Fitting an antibody to a Rhizobium PAS domain

How do you grip a surface that mixes oily side chains with charges and exposed backbone? Nonpolar groups gain from being covered, while polar groups pay for losing water unless they find a new partner. That is the problem posed by our target, a PAS domain-containing protein from Rhizobium.

Here is the target: MPDAAEAEIFTCSLADNALYADTAVARLFGLDPKETLLGMSPAAYLARVHAEDRANVAGLWMKAVADGLPYSGIYRVIGAAGAVRHVIAHGRCFRDRAGTPAHYAGIVYPWEGQFQLYAEEDVGRQPRLQ

And here is our starting antibody Fv: VH: QVQLVQSGAEVKKPGSSVKVSCKASGGRFRNDEFSWVRQAPGQGLEWMGSILPYEGLTNYAQKFQGRVTITADESTSTAYMELSSLRSEDTAVYYCARVGILNLAHWGQGTLVTVSS VL: DIQMTQSPSSVSASVGDRVTITCRASQGVAFLLNWYQQKPGKAPKLLIYAASMLQSGVPSRFSGSGSGTDFTLTISSLQPEDFATYYCQQSLDYDTFGQGTKVEIK

This is the structural model for those sequences.
Amino acid sequence: MPDAAEAEIFTCSLADNALYADTAVARLFGLDPKETLLGMSPAAYLARVHAEDRANVAGLWMKAVADGLPYSGIYRVIGAAGAVRHVIAHGRCFRDRAGTPAHYAGIVYPWEGQFQLYAEEDVGRQPRLQ
Amino acid sequence: QVQLVQSGAEVKKPGSSVKVSCKASGGRFRNDEFSWVRQAPGQGLEWMGSILPYEGLTNYAQKFQGRVTITADESTSTAYMELSSLRSEDTAVYYCARVGILNLAHWGQGTLVTVSS
Amino acid sequence: DIQMTQSPSSVSASVGDRVTITCRASQGVAFLLNWYQQKPGKAPKLLIYAASMLQSGVPSRFSGSGSGTDFTLTISSLQPEDFATYYCQQSLDYDTFGQGTKVEIK
Repeated sequence: MPDAAEAEIFTCSLADNALYADTAVARLFGLDPKETLLGMSPAAYLARVHAEDRANVAGLWMKAVADGLPYSGIYRVIGAAGAVRHVIAHGRCFRDRAGTPAHYAGIVYPWEGQFQLYAEEDVGRQPRLQ
Repeated sequence: QVQLVQSGAEVKKPGSSVKVSCKASGGRFRNDEFSWVRQAPGQGLEWMGSILPYEGLTNYAQKFQGRVTITADESTSTAYMELSSLRSEDTAVYYCARVGILNLAHWGQGTLVTVSS
Repeated sequence: DIQMTQSPSSVSASVGDRVTITCRASQGVAFLLNWYQQKPGKAPKLLIYAASMLQSGVPSRFSGSGSGTDFTLTISSLQPEDFATYYCQQSLDYDTFGQGTKVEIK
């Protein structure tokens, strides 16, 4: 392939408050790949989540950090041109030997299910993240 | 380990402005979010605003909208909070804090600003 | 802005007592609720994040619970070093604090 397929991966160092994302993830979120490869605050990525989905995404992500269980979710992101897209994310938080949450790793890619999800209307009632 | 070192105490007259600095070390400044929180004598903690230096994205508490300006200088890894039109009730300790995973785990030492005539 | 209301405003307690502090948000904040301890002349210290996660180095007598709008900080057996003021803080939309709860020696 002229451009090697990226796995659409991200990692977050919780101690450093830095989330690293490959070029494919950066494009999905409408962020600068040069910055995402060097690490950005998770707040920068949450700002690219659709306002109606932010509270749910943030809450479920923190729950996954707290319990260490696998996370899977579908949510909307705003790309560079303002285009709204559904993505599906999978990830998990890893702990150090003291039991402290240390690293979160996952993948996120376009969700192309094409079915009408009745739950989409429910996300419009979530508090906005600013 | 992130460290936040704030500028020294200041005494100001009513109607003037104050600019408090917060120098960060041990992290990637551009990648961090910084909040400013004040505490008047005998009072609780009051969030003033925040900055994400990456895009200069600021958020201000409604109470301070129009009087507070939060800025960041990436070349010196320093965040600033400027409060204008000072009044006696602005006498407080002003803290900067690095926003962690949606929390304030790292705090500066605080800067006492006294507003008196 | 999301309003955070703590109860009680103060509590007088003895060493060994169980102390419970509640915090209510004016709208749902999911698990985005933190608890801080502050002693006079010191910066606040993070105790609990994500409603129930104990910060590293914090004694296990501290615990947090709740989600959405109603949250609780519990000190199971009060120690002399726990006399301080405690604040809740939501981080969903801006970062707003409760008014604080002072825990005093009786």

Every structure and every verdict on binding comes from a prediction of the interface, and none from measurement. Binder residues carry HC or LC, for heavy or light chain, and residues without a prefix are the target's. Numbering runs sequentially along each chain. Each round mutates the best design so far, which we call the parent.

1. We begin with HC I101F, in CDR-H3, where the isoleucine rests against target L14, N17, W61 and M62. Versus the parent, HC I101F is predicted to bind better. The phenylalanine keeps L14 and M62, trades W61 for P42 and V65, and hydrogen-bonds to N17 through its backbone. The ring probably covers this nonpolar patch more fully, though the whole binder also shifts, bringing LC F31 onto M62 and A66. We carry the mutation forward.

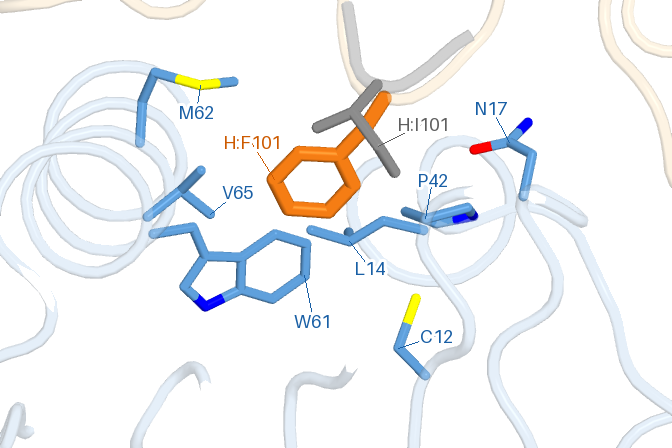
HC I101F among target L14, N17, P42, W61, M62 and V65, with the old side chain gray, the new one orange and target residues blue. Throughout, dashed lines are the polar contacts of just the one model drawn; some don't hold up in repeat predictions, and the text doesn't count them.

2. Now take LC L32F, in CDR-L1. The leucine lies against A58 and M62 on a target helix. The LC L32F variant is predicted to leave this binder far less able to bind the target. The ring adds G59, but backbone hydrogen bonds from HC N31 to S41 and from HC F101 to N17 disappear. Perhaps a rigid ring so near the helix disturbs the fit elsewhere. The parent stays.

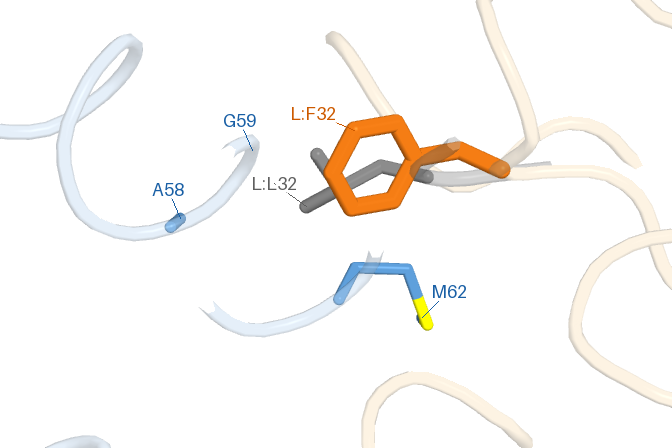
LC L32F beside target A58, G59 and M62.

3. HC N31A takes us to CDR-H1. The asparagine hydrogen-bonds to target E35, touches M40 and uses its backbone to bond with S41. Note that HC N31A improves predicted affinity. Alanine retains M40 and the backbone-to-backbone bond with S41, while HC R28 gains a bond to the G39 backbone and HC Y54 settles against E35. The smaller side chain may give its neighbours room. This becomes the parent.

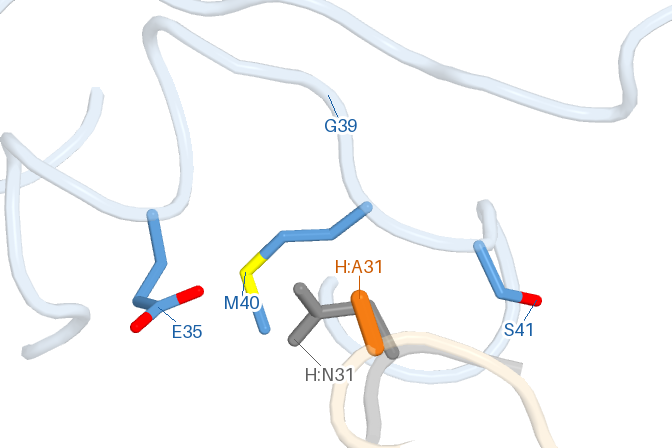
HC N31A with target E35, G39, M40 and S41.

4. With HC A31 in place, we return to LC L32F, where the leucine still meets A58 and M62. What LC L32F produces, in the model, is weaker binding. The ring again adds G59, but this time no contacts are lost elsewhere. So the broken hydrogen bonds of round 2 are unlikely to be the whole story. Crowding is plausible, though the contacts don't establish it. We keep leucine.

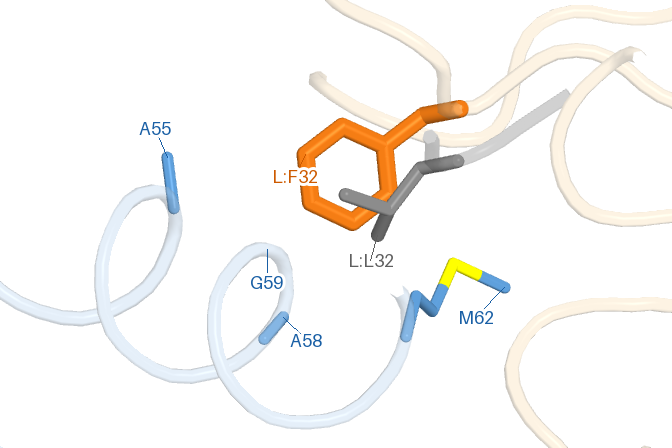
LC L32F with target A55, A58, G59 and M62.

5. Next is HC L102V, in CDR-H3, whose leucine also leans on A58 and M62. Versus the parent, HC L102V is computed to bind far worse. Valine holds only M62. Nearby, HC F101 loses V65 and HC R98 loses its bond to the D16 backbone, and a new salt bridge from HC E55 to R48 does not compensate. The shorter side chain seems to underfill the site and unsettle the loop, so it is dropped.

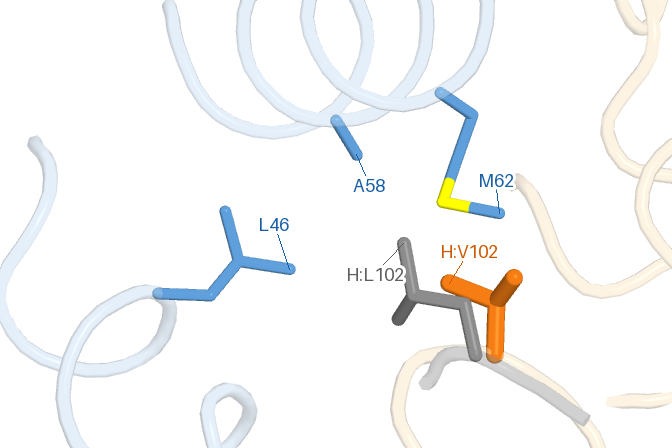
HC L102V near target L46, A58 and M62.

6. LC L92G removes a CDR-L3 side chain that sits against target A55. The variant is expected to be about as able to bind as the parent. Glycine only grazes A55, and LC L32 picks up G59. Apparently the leucine's contact contributes little, or is easily made up for. The parent is unchanged.

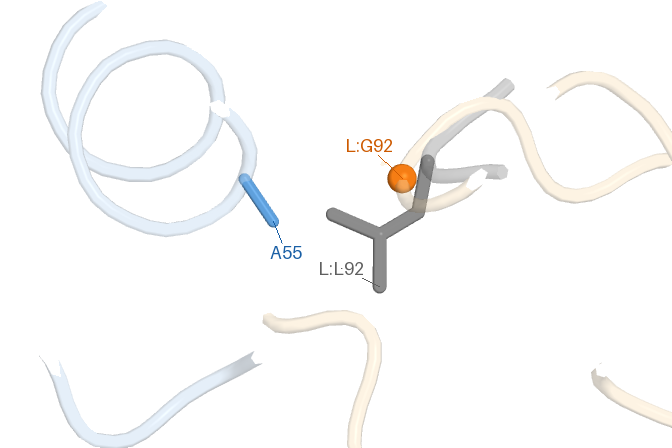
LC L92G next to target A55.

7. With HC L102F, an aromatic ring replaces the CDR-H3 leucine that touches A58 and M62. Notice that this improves modelled affinity. Phenylalanine keeps both partners and reaches L46 and W61, and the HC G100 backbone gains a hydrogen bond to N17. Valine, leucine and phenylalanine now rank in order of size, which suggests a nonpolar hollow that rewards filling. The mutation joins the parent.

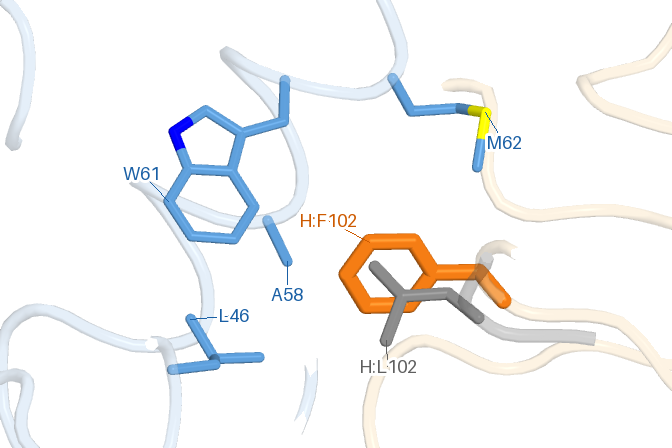
HC L102F among target L46, A58, W61 and M62.

8. HC L52R puts a charge into CDR-H2, where the leucine covers target A44. What it produces is much weaker predicted binding. Arginine merely brushes M40, S41 and A44, the binder shifts, and HC R28 loses its hold on E35 and L38, although some contacts form elsewhere. A long cation probably fits poorly among these uncharged residues, with no acid to pair with. We stay with leucine.

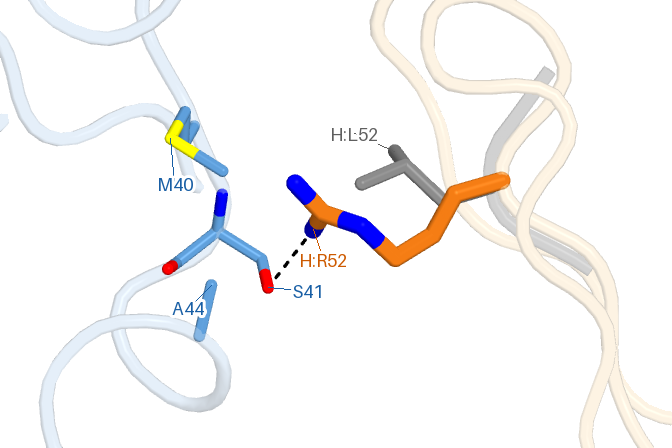
HC L52R near target M40, S41 and A44, with the old binder laid onto the new pose.

9. In HC R30K, we exchange one base for another in CDR-H1. The arginine lies against target E35 and forms a salt bridge with it. Versus the parent, HC R30K is predicted to bind about equally well. Lysine preserves both the contact and the bridge, so either positive side chain seems to serve. The mutation is not carried forward.

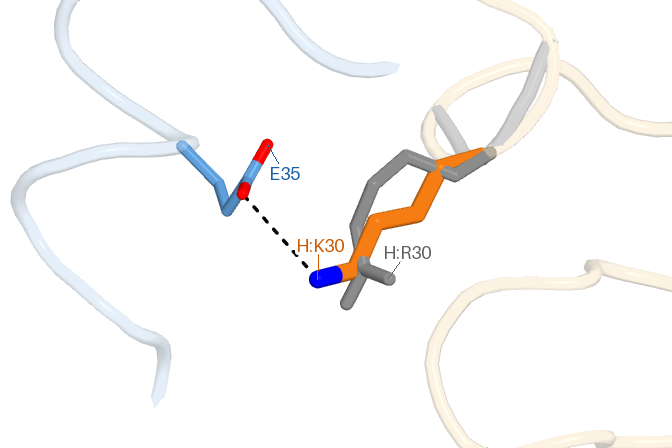
HC R30K beside target E35.

10. HC R98K makes the same exchange in CDR-H3, where the arginine hydrogen-bonds to the backbone of target D16. In the model, this leaves the binder roughly as able to bind as before. Lysine scarcely reaches D16, and the bond is gone. That bond may be worth little, perhaps because water can replace it. The parent keeps its arginine.

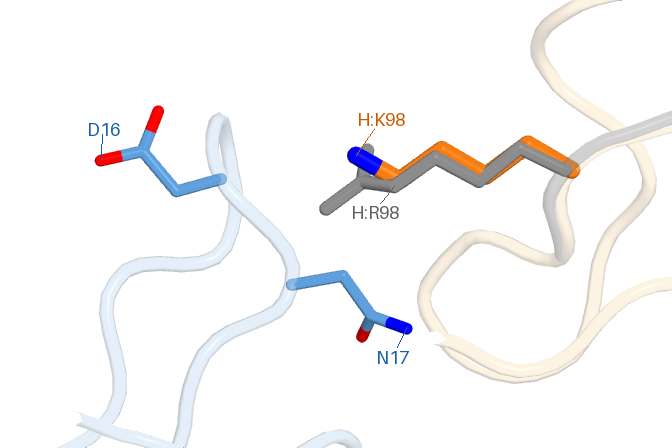
HC R98K with target D16 and N17.

11. LC L32I moves the branch point of the side chain that meets A58 and M62. Note that predicted affinity stays about where it is. Isoleucine touches the same residues, so the position appears to tolerate a change of aliphatic shape. Leucine remains in the parent.

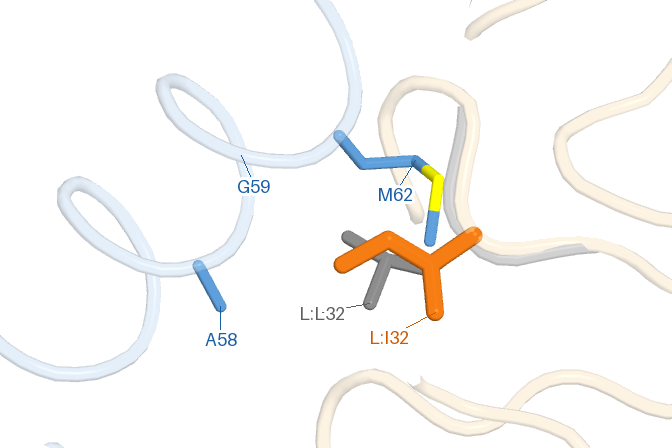
LC L32I facing target A58, G59 and M62.

12. LC L32V shortens that same leucine opposite A58 and M62. What we get is essentially unaltered binding in the prediction. Valine keeps M62 and lets go of A58, which LC L92 now touches. That neighbour may be making up for the lost reach. The parent stands.

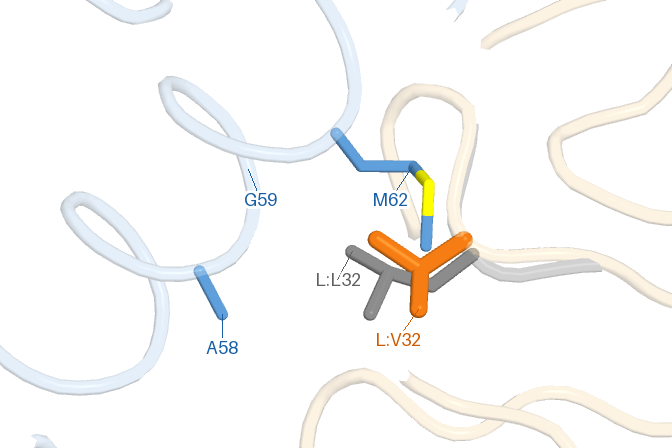
LC L32V alongside target A58, G59 and M62.

13. LC L32M offers A58 and M62 a flexible, unbranched chain in place of the leucine. Versus the parent, it is computed to bind about as well. Methionine keeps both contacts, though LC F31 slips off M62. It can presumably bend to suit the helix in a way that a phenyl ring cannot. Again we retain leucine.

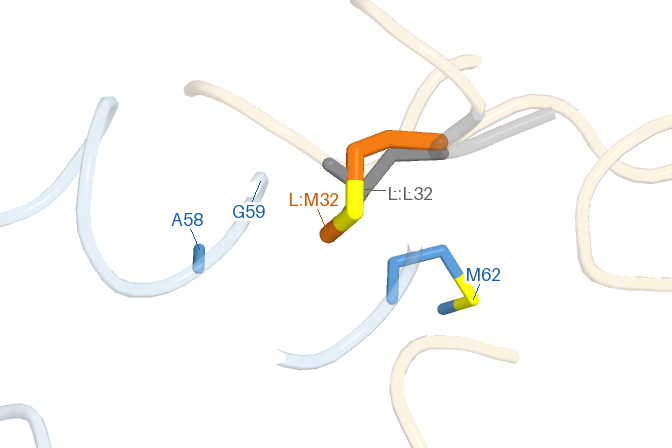
LC L32M with target A58, G59 and M62.

14. We move to CDR-L2 for LC M53I, where the methionine spans target A66 and P101. The variant is expected to be about as capable of binding as the parent. Isoleucine touches only P101, which suggests that reaching A66 from here matters little. We keep methionine.

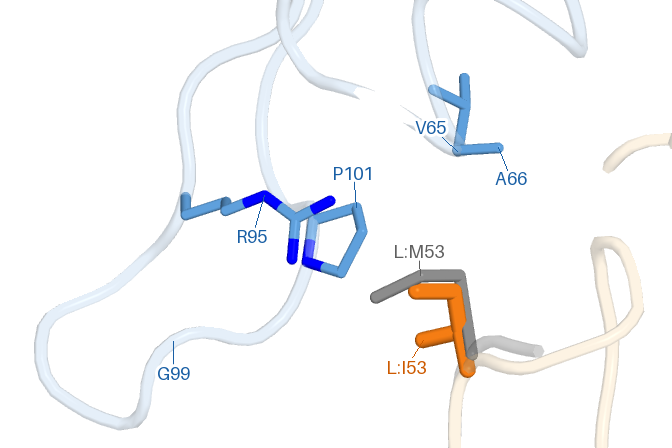
LC M53I near target V65, A66, R95, G99 and P101.

15. Consider HC R28I, in CDR-H1. The arginine forms a salt bridge with target E35, hydrogen-bonds to the backbones of E35 and G39, and lies along L38. Note that HC R28I sharply weakens predicted affinity. Isoleucine finds no lasting contact, and HC R30 no longer rests against E35. The likely reason is that a short hydrocarbon offers neither the reach, the charge nor the hydrogen-bond donors that this spot uses. Arginine stays.

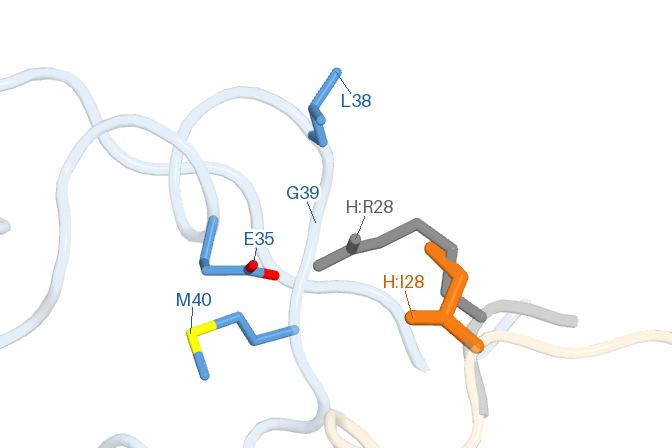
HC R28I with target E35, L38, G39 and M40.

The best design overall is therefore the one from round 7, HC I101F + HC N31A + HC L102F. It is predicted to bind far better than the start, and its interface is modelled with confidence.

Here is its sequence: VH: QVQLVQSGAEVKKPGSSVKVSCKASGGRFRADEFSWVRQAPGQGLEWMGSILPYEGLTNYAQKFQGRVTITADESTSTAYMELSSLRSEDTAVYYCARVGFFNLAHWGQGTLVTVSS VL: DIQMTQSPSSVSASVGDRVTITCRASQGVAFLLNWYQQKPGKAPKLLIYAASMLQSGVPSRFSGSGSGTDFTLTISSLQPEDFATYYCQQSLDYDTFGQGTKVEIK

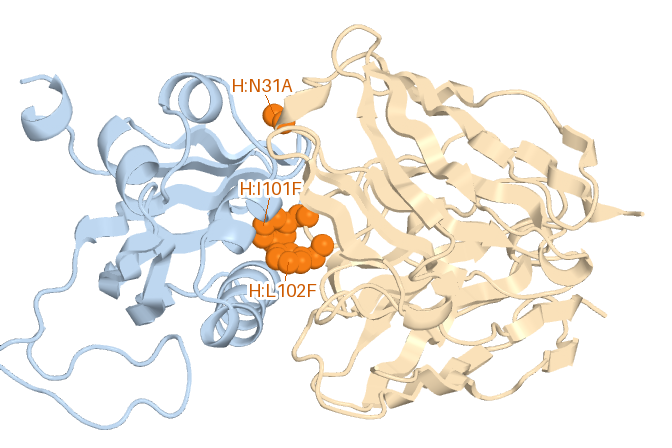
The whole final complex, with the target pale blue, the binder pale orange and the side chains that differ from the start as orange spheres.

So what does this target want? On its nonpolar patch, the predictions favor phenylalanine at HC 101 and HC 102, together covering L14, P42, L46, A58, W61, M62 and V65, while the CDR-H3 backbone bonds to N17. Around E35, they favor arginine at HC 28, which engages both the acid and the nearby backbone, and a small alanine at HC 31. Either arginine or lysine serves at HC 30.

At LC 32 they favor a nonaromatic, oily side chain, whether leucine, isoleucine, valine or methionine, and they are indifferent to the mutations tried at HC 98, LC 53 and LC 92. To preserve predicted binding, avoid phenylalanine at LC 32, shrinking HC 102 to valine, arginine in place of the leucine at HC 52, and trading the HC 28 arginine for a short hydrocarbon.